Side-chain swaps in a minibinder against a plant ELMO domain protein

A methionine at the start of a helix marks one end of the site studied here, on an ELMO domain-containing protein from flowering plants (Mesangiospermae). The binder was a 63-residue miniprotein with two helices. Every structure, and every gain, loss or lack of change described below, was computed rather than measured.

Target sequence, possibly one domain of the protein: MWQWLCSIAAEVVAGSAAWLGKGLSCVCVQSREGDARPSFDLTPVQEALRALWDAAFPREELCGLVSEQWKAMGWQGKDPSTDFRGGGFISLENLLYFGRNFPRSFQDLLLKQDGDRAMWEYPFAVAGVNITFMLIQMLDLEAVKPQTMLGATFLKFLAENESAFDLLYCITFKLMDHQWLTMRASYMDFNAVMKATRRQLETELLQEGIKRLEDLPSYNLLKRY

Starting binder: LELEFSDEENDLLDQFLAAYAQLRATPRGDEARKRALMRQRKALIDDVEVKYKRRVAEAEARQ

Computed backbone of the complex, before any changes:
Amino acid sequence: MWQWLCSIAAEVVAGSAAWLGKGLSCVCVQSREGDARPSFDLTPVQEALRALWDAAFPREELCGLVSEQWKAMGWQGKDPSTDFRGGGFISLENLLYFGRNFPRSFQDLLLKQDGDRAMWEYPFAVAGVNITFMLIQMLDLEAVKPQTMLGATFLKFLAENESAFDLLYCITFKLMDHQWLTMRASYMDFNAVMKATRRQLETELLQEGIKRLEDLPSYNLLKRY
Amino acid sequence: LELEFSDEENDLLDQFLAAYAQLRATPRGDEARKRALMRQRKALIDDVEVKYKRRVAEAEARQ
């Protein structure tokens, strides 16, 4: 699915650290090297789900990996894996990176504490999954190599930051919430907000003087800690 | 205005991906080769950007 990312990441995974095999490269090379961890441990998905719960609700124990509790994070049901599509593990890794690296922004979006908000809010976790797939589509990550200047620009950032996709995800999620508030979005507006988010992100990525993702105007929406 | 990459730009992207792959295959002790590959990789992607933006600007001037 992420063939040009997989080409880069497959060589890194073959000769480098296991964490790269769990990131953007996992989809292309998953199961190729086998599991270096004890086989009686939770699967990588189950471990990530438990870690995600702990990042979101550190004072509340998750009763099990299938639980009504997940709806509090904005999953559609008791089992977040039913909200995934073929690339669902990437979405889970994106959310976990966000919760670990930008906990204040993560909590602000999870709890919806900022801004003047309508009665109906987007579900946090479902919005997060949609952002992952929007970014994959925008960057054309299914191609064998970049076909657009957007894709080439992202490849430049990825070459200098292994977490470039995760960082872009965090920026995009904050931008989406900003657009939601600016457009005074509510019931039935989610797709319009996603389209506006994509257009703004495309504009920012192609600006002169953007040398790294931290140079994006929308990076300023993201609280560092 | 968005254009497809030219044959020259596509060749530079192929070289970028090759240099990226060579960098990751470079043994951990060979820092001189790693730095050379990093400079080469950056030069290639910067060249794509310059050439592409020039072609877009030229196309826009014709409109």

Each variant was made from the best design so far, called the template, and compared with it. All swaps were in the binder.

1. Phe5 to Ser was predicted to be severely damaging. From a binder loop, the ring had rested against the target's Pro146, Gln147, Thr148 and Met149. With serine, no reliable pose emerged, suggesting that a small polar side chain could not replace this broad cover.

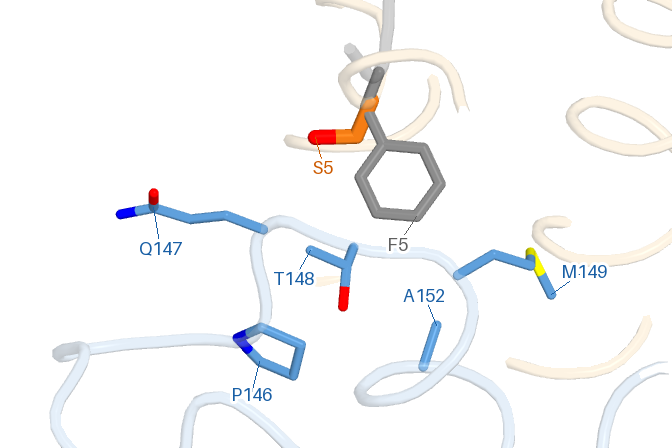
Phe5 to Ser near target Pro146, Gln147, Thr148 and Met149, with the old side chain gray, the new one orange and target residues blue. Throughout, dashed lines are the polar contacts of just the one model drawn; the description keeps to bonds found in a majority of the models.

2. Arg41 to Trp with Lys53 to Arg, both in helix 2, ranked lower. Tryptophan lay against the target's Ala159 and Glu160 but lacked arginine's hydrogen bond to the Ala159 backbone. Arg53 traded a salt bridge with target Glu208 for packing there and a hydrogen bond to the Leu206 backbone. Either swap could have been responsible.

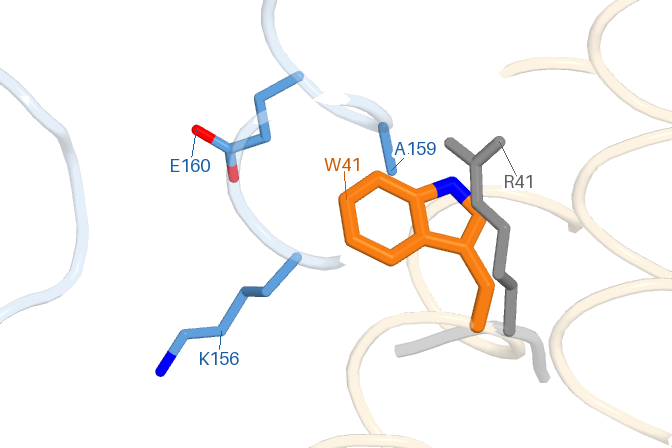
Arg41 to Trp beside target Lys156, Ala159 and Glu160.

3. Leu13 to Phe with Arg24 to Glu, in helix 1, gave a predicted loss. Leucine had only grazed the target, whereas phenylalanine met its Lys145, Pro146, Ala152 and Leu155. Glu24 lost a faint contact with target Ile8, and binder Tyr20 left target Ala159. The fuller packing at position 13 was not enough to help this pair.

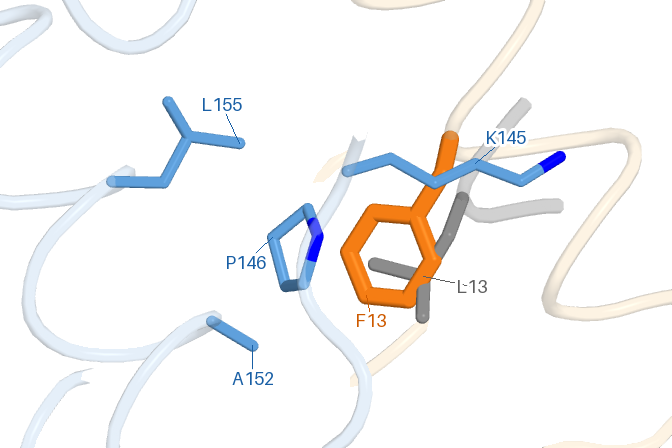
Leu13 to Phe among target Lys145, Pro146, Ala152 and Leu155.

4. Asn10 to Tyr with Glu49 to Met ranked far worse. Tyr10, in helix 1, leaned on target Lys145, which asparagine had only brushed. Met49, in helix 2, touched the target's Met149, Thr153 and Lys156, but could not keep glutamate's salt bridge to Lys156. Losing that charge pair was one plausible cause.

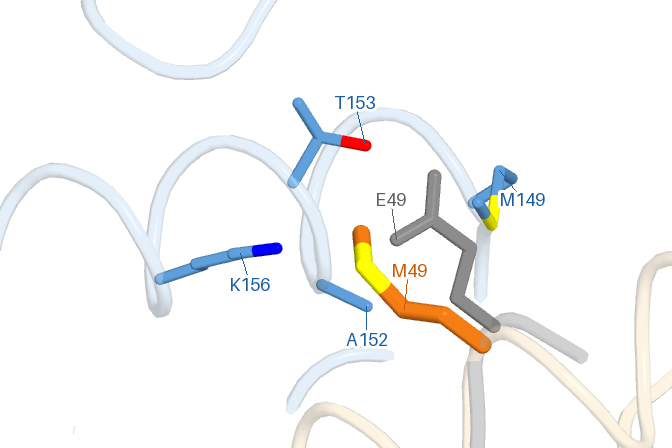
Glu49 to Met near target Met149, Ala152, Thr153 and Lys156.

5. Leu17 to Gln brought a large predicted loss. This helix 1 leucine had sat against target Leu155, and the variant could not be placed with confidence. A polar amide probably suited that greasy surface poorly.

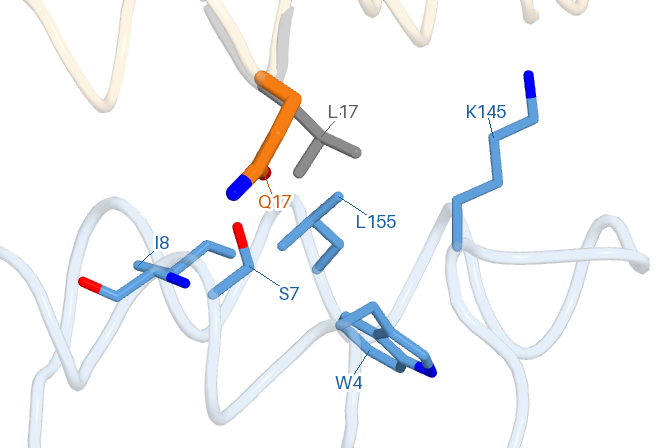
Leu17 to Gln near target Trp4, Ile8, Lys145 and Leu155, with the variant laid onto the earlier pose.

6. Arg24 to Leu with Lys53 to Glu ranked much lower. Position 24 remained at the fringe, now skimming target Val13, and the binder shifted. Glu53 lost the salt bridge to target Glu208 and would be expected to repel that acid.

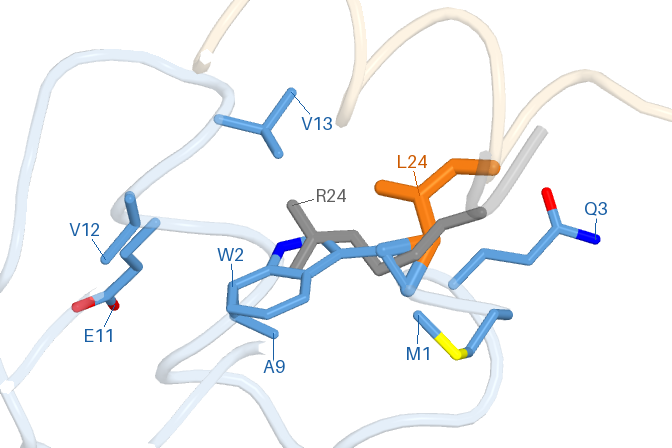
Arg24 to Leu near target Ala9, Glu11, Val12 and Val13.

7. Glu2 to Thr with Arg24 to Leu was predicted to be tolerated, ranking about level. Thr2, in the opening loop, gave up a light touch on target Thr148, while Leu24 settled against target Ile8 and Ala9. Since Leu24 was acceptable here, Glu53 became the likelier culprit in the previous variant.

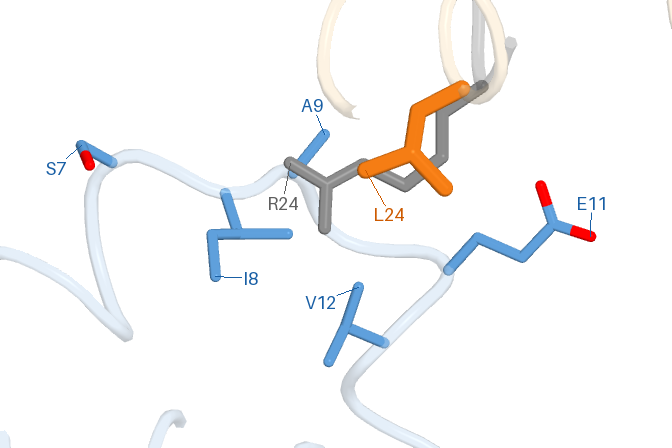
Arg24 to Leu near target Ser7, Ile8, Ala9 and Glu11.

8. Ile45 to Glu was predicted to be highly damaging. The helix 2 isoleucine had packed against target Lys156, and glutamate left no dependable pose. Although an acid might seem a natural partner for lysine, this position probably needed to cover the lysine's hydrocarbon stem.

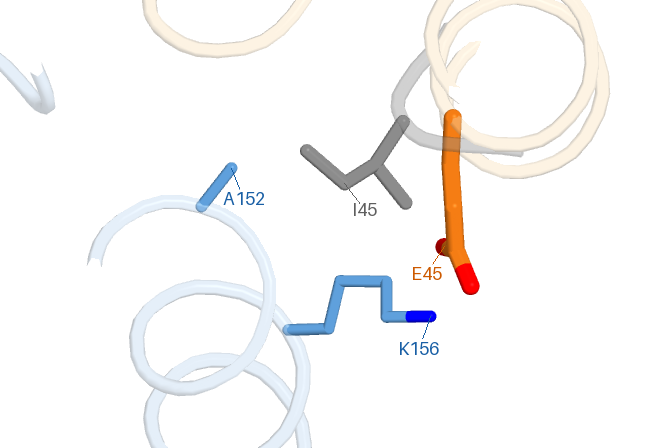
Ile45 to Glu beside target Ala152 and Lys156.

9. Val48 to Phe ranked higher and became the template. Valine had made no lasting contact from helix 2, but the longer ring reached target Ala152, whose small side chain presumably left room for it. The pose shifted: binder Phe16 gained target Ala159, Tyr20 moved from Ala159 to Leu158, and Phe5 left Met149.

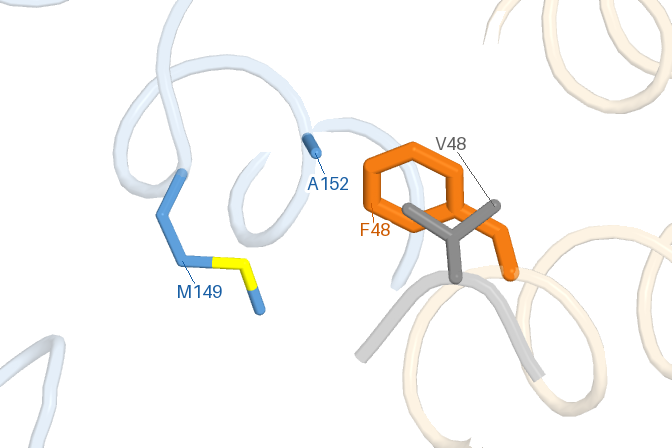
Val48 to Phe near target Met149 and Ala152.

10. Phe16 to Gln ranked far lower. The helix 1 ring had spanned target Leu155 and Ala159, whereas glutamine kept only Leu155. Binder Tyr20 also lost target Leu158, and Arg41 lost its backbone hydrogen bond, so the ring may have steadied the surrounding interface.

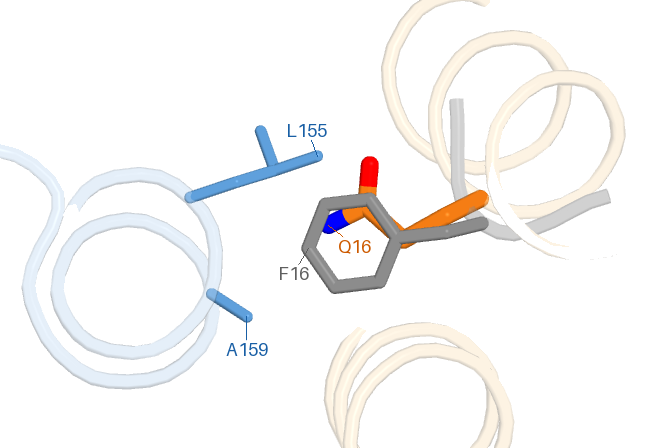
Phe16 to Gln beside target Leu155 and Ala159.

11. Tyr20 to Glu with Glu49 to Asn produced a predicted loss. Position 20, in helix 1, exchanged target Leu158 for Trp4. The shorter, neutral Asn49 hardly reached target Met149 and Lys156. A nonpolar contact and a salt bridge disappeared together, so their costs could not be separated.

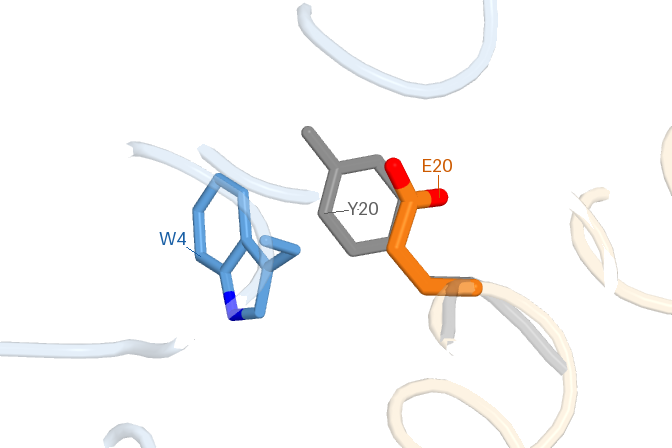
Tyr20 to Glu near target Trp4, with the old binder laid onto the new pose.

12. Glu2 to Leu made essentially no predicted difference, and the template stayed. Glutamate's hydrogen bond to the backbone of target Met149 vanished with nothing in its place. That bond, from a probably mobile chain end, seemed to count for little.

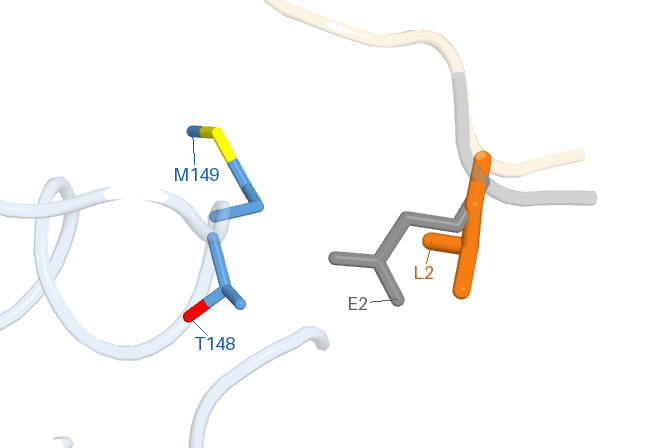
Glu2 to Leu near target Thr148 and Met149.

13. Leu13 to Ile with Ile45 to Met was predicted to be advantageous, and both were carried forward. Ile13 turned glancing contacts into packing against target Lys145 and Pro146. The longer, flexible Met45 kept target Lys156 and added Ala152 and Leu155. Either improved nonpolar fit could have contributed.

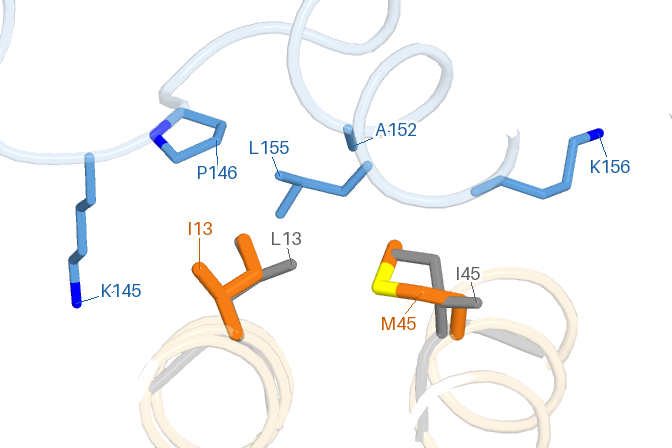
Ile45 to Met and Leu13 to Ile among target Lys145, Pro146, Ala152, Leu155 and Lys156, with the old binder laid onto the new pose.

14. Arg24 to Ile with Glu49 to Trp ranked worse. Arg24 had by now formed a salt bridge with target Glu11, while isoleucine merely grazed Gly21. Trp49 covered the target's Met149, Ala152 and Thr153 but lost the Lys156 salt bridge, and binder Met45 left Ala152. Lost charge pairing or crowding by the ring may have outweighed the new packing.

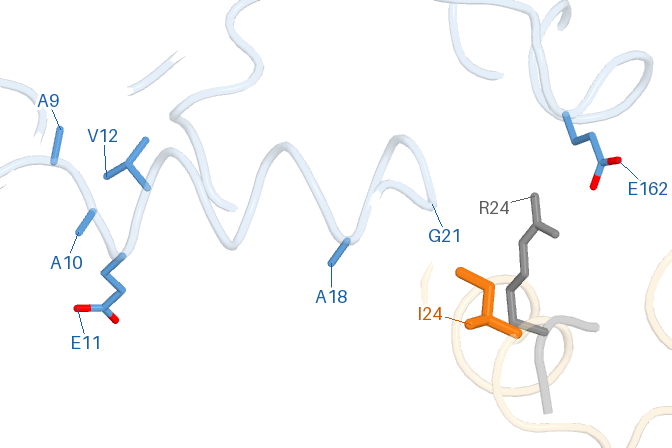
Arg24 to Ile near target Ala9, Glu11, Ala18, Gly21 and Glu162.

15. Asn10 to Asp gave a predicted gain and became the template. Adding a charge with almost no change in shape turned a faint contact with target Lys145 into a salt bridge, a likely source of the gain. The binder also shifted, restoring contacts of its Phe5, Leu17 and Tyr20 with target Met149, Leu155 and Ala159, respectively.

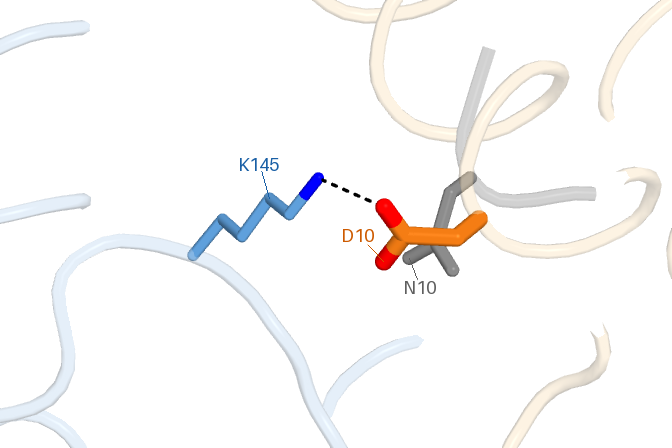
Asn10 to Asp beside target Lys145.

16. Lys34 to Arg with Arg41 to Met, both in helix 2, ranked better, and both were kept. Lysine had made no stable contact, whereas Arg34 paired with target Glu162. Met41 stayed against target Ala159 but gave up the backbone hydrogen bond and a salt bridge to Glu160, so neither seemed indispensable. The pose moved again, and neither swap could be credited alone.

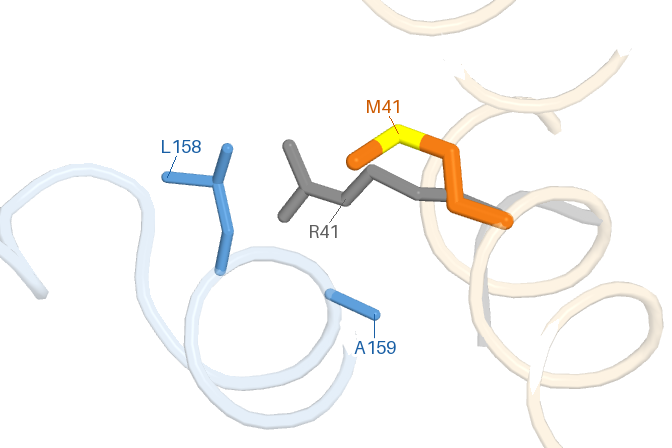
Arg41 to Met beside target Leu158 and Ala159, with the old binder laid onto the new pose.

This last variant was the best overall and ranked far higher than the start. It carried Asp10, Ile13, Arg34, Met41, Met45 and Phe48, and its interface was predicted with confidence.

Final binder: LELEFSDEEDDLIDQFLAAYAQLRATPRGDEARRRALMRQMKALMDDFEVKYKRRVAEAEARQ

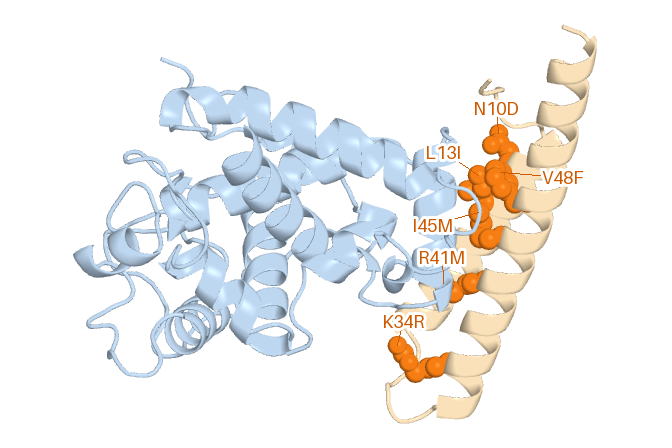
The final complex, with the target pale blue, the binder pale orange and side chains that differ from the start as orange spheres.

The predictions favored nonpolar cover of the target helix running through Ala152, Leu155, Leu158 and Ala159, supplied by binder Ile13, Phe16, Met41, Met45 and Phe48. They also favored an aromatic Phe5 on the preceding target loop and a nonpolar Leu17, which in the final model joined Tyr20 against target Trp19.

Around this core, they favored complementary charges: binder Asp14 with target Lys145, Glu49 with Lys156, Lys53 with Glu208, and Arg34 with Glu162. Asp10 was favored too, although its salt bridge was not among the final contacts. Position 2 was permissive, and position 24 accepted leucine in one pairing.

The clearest things to avoid were polar replacements at binder positions 5, 16, 17 and 45, each a large predicted loss on its own. Every variant that replaced Glu49 or Lys53 also ranked lower, though always alongside another swap, so the predictions favored keeping both charge pairs over trading them for packing.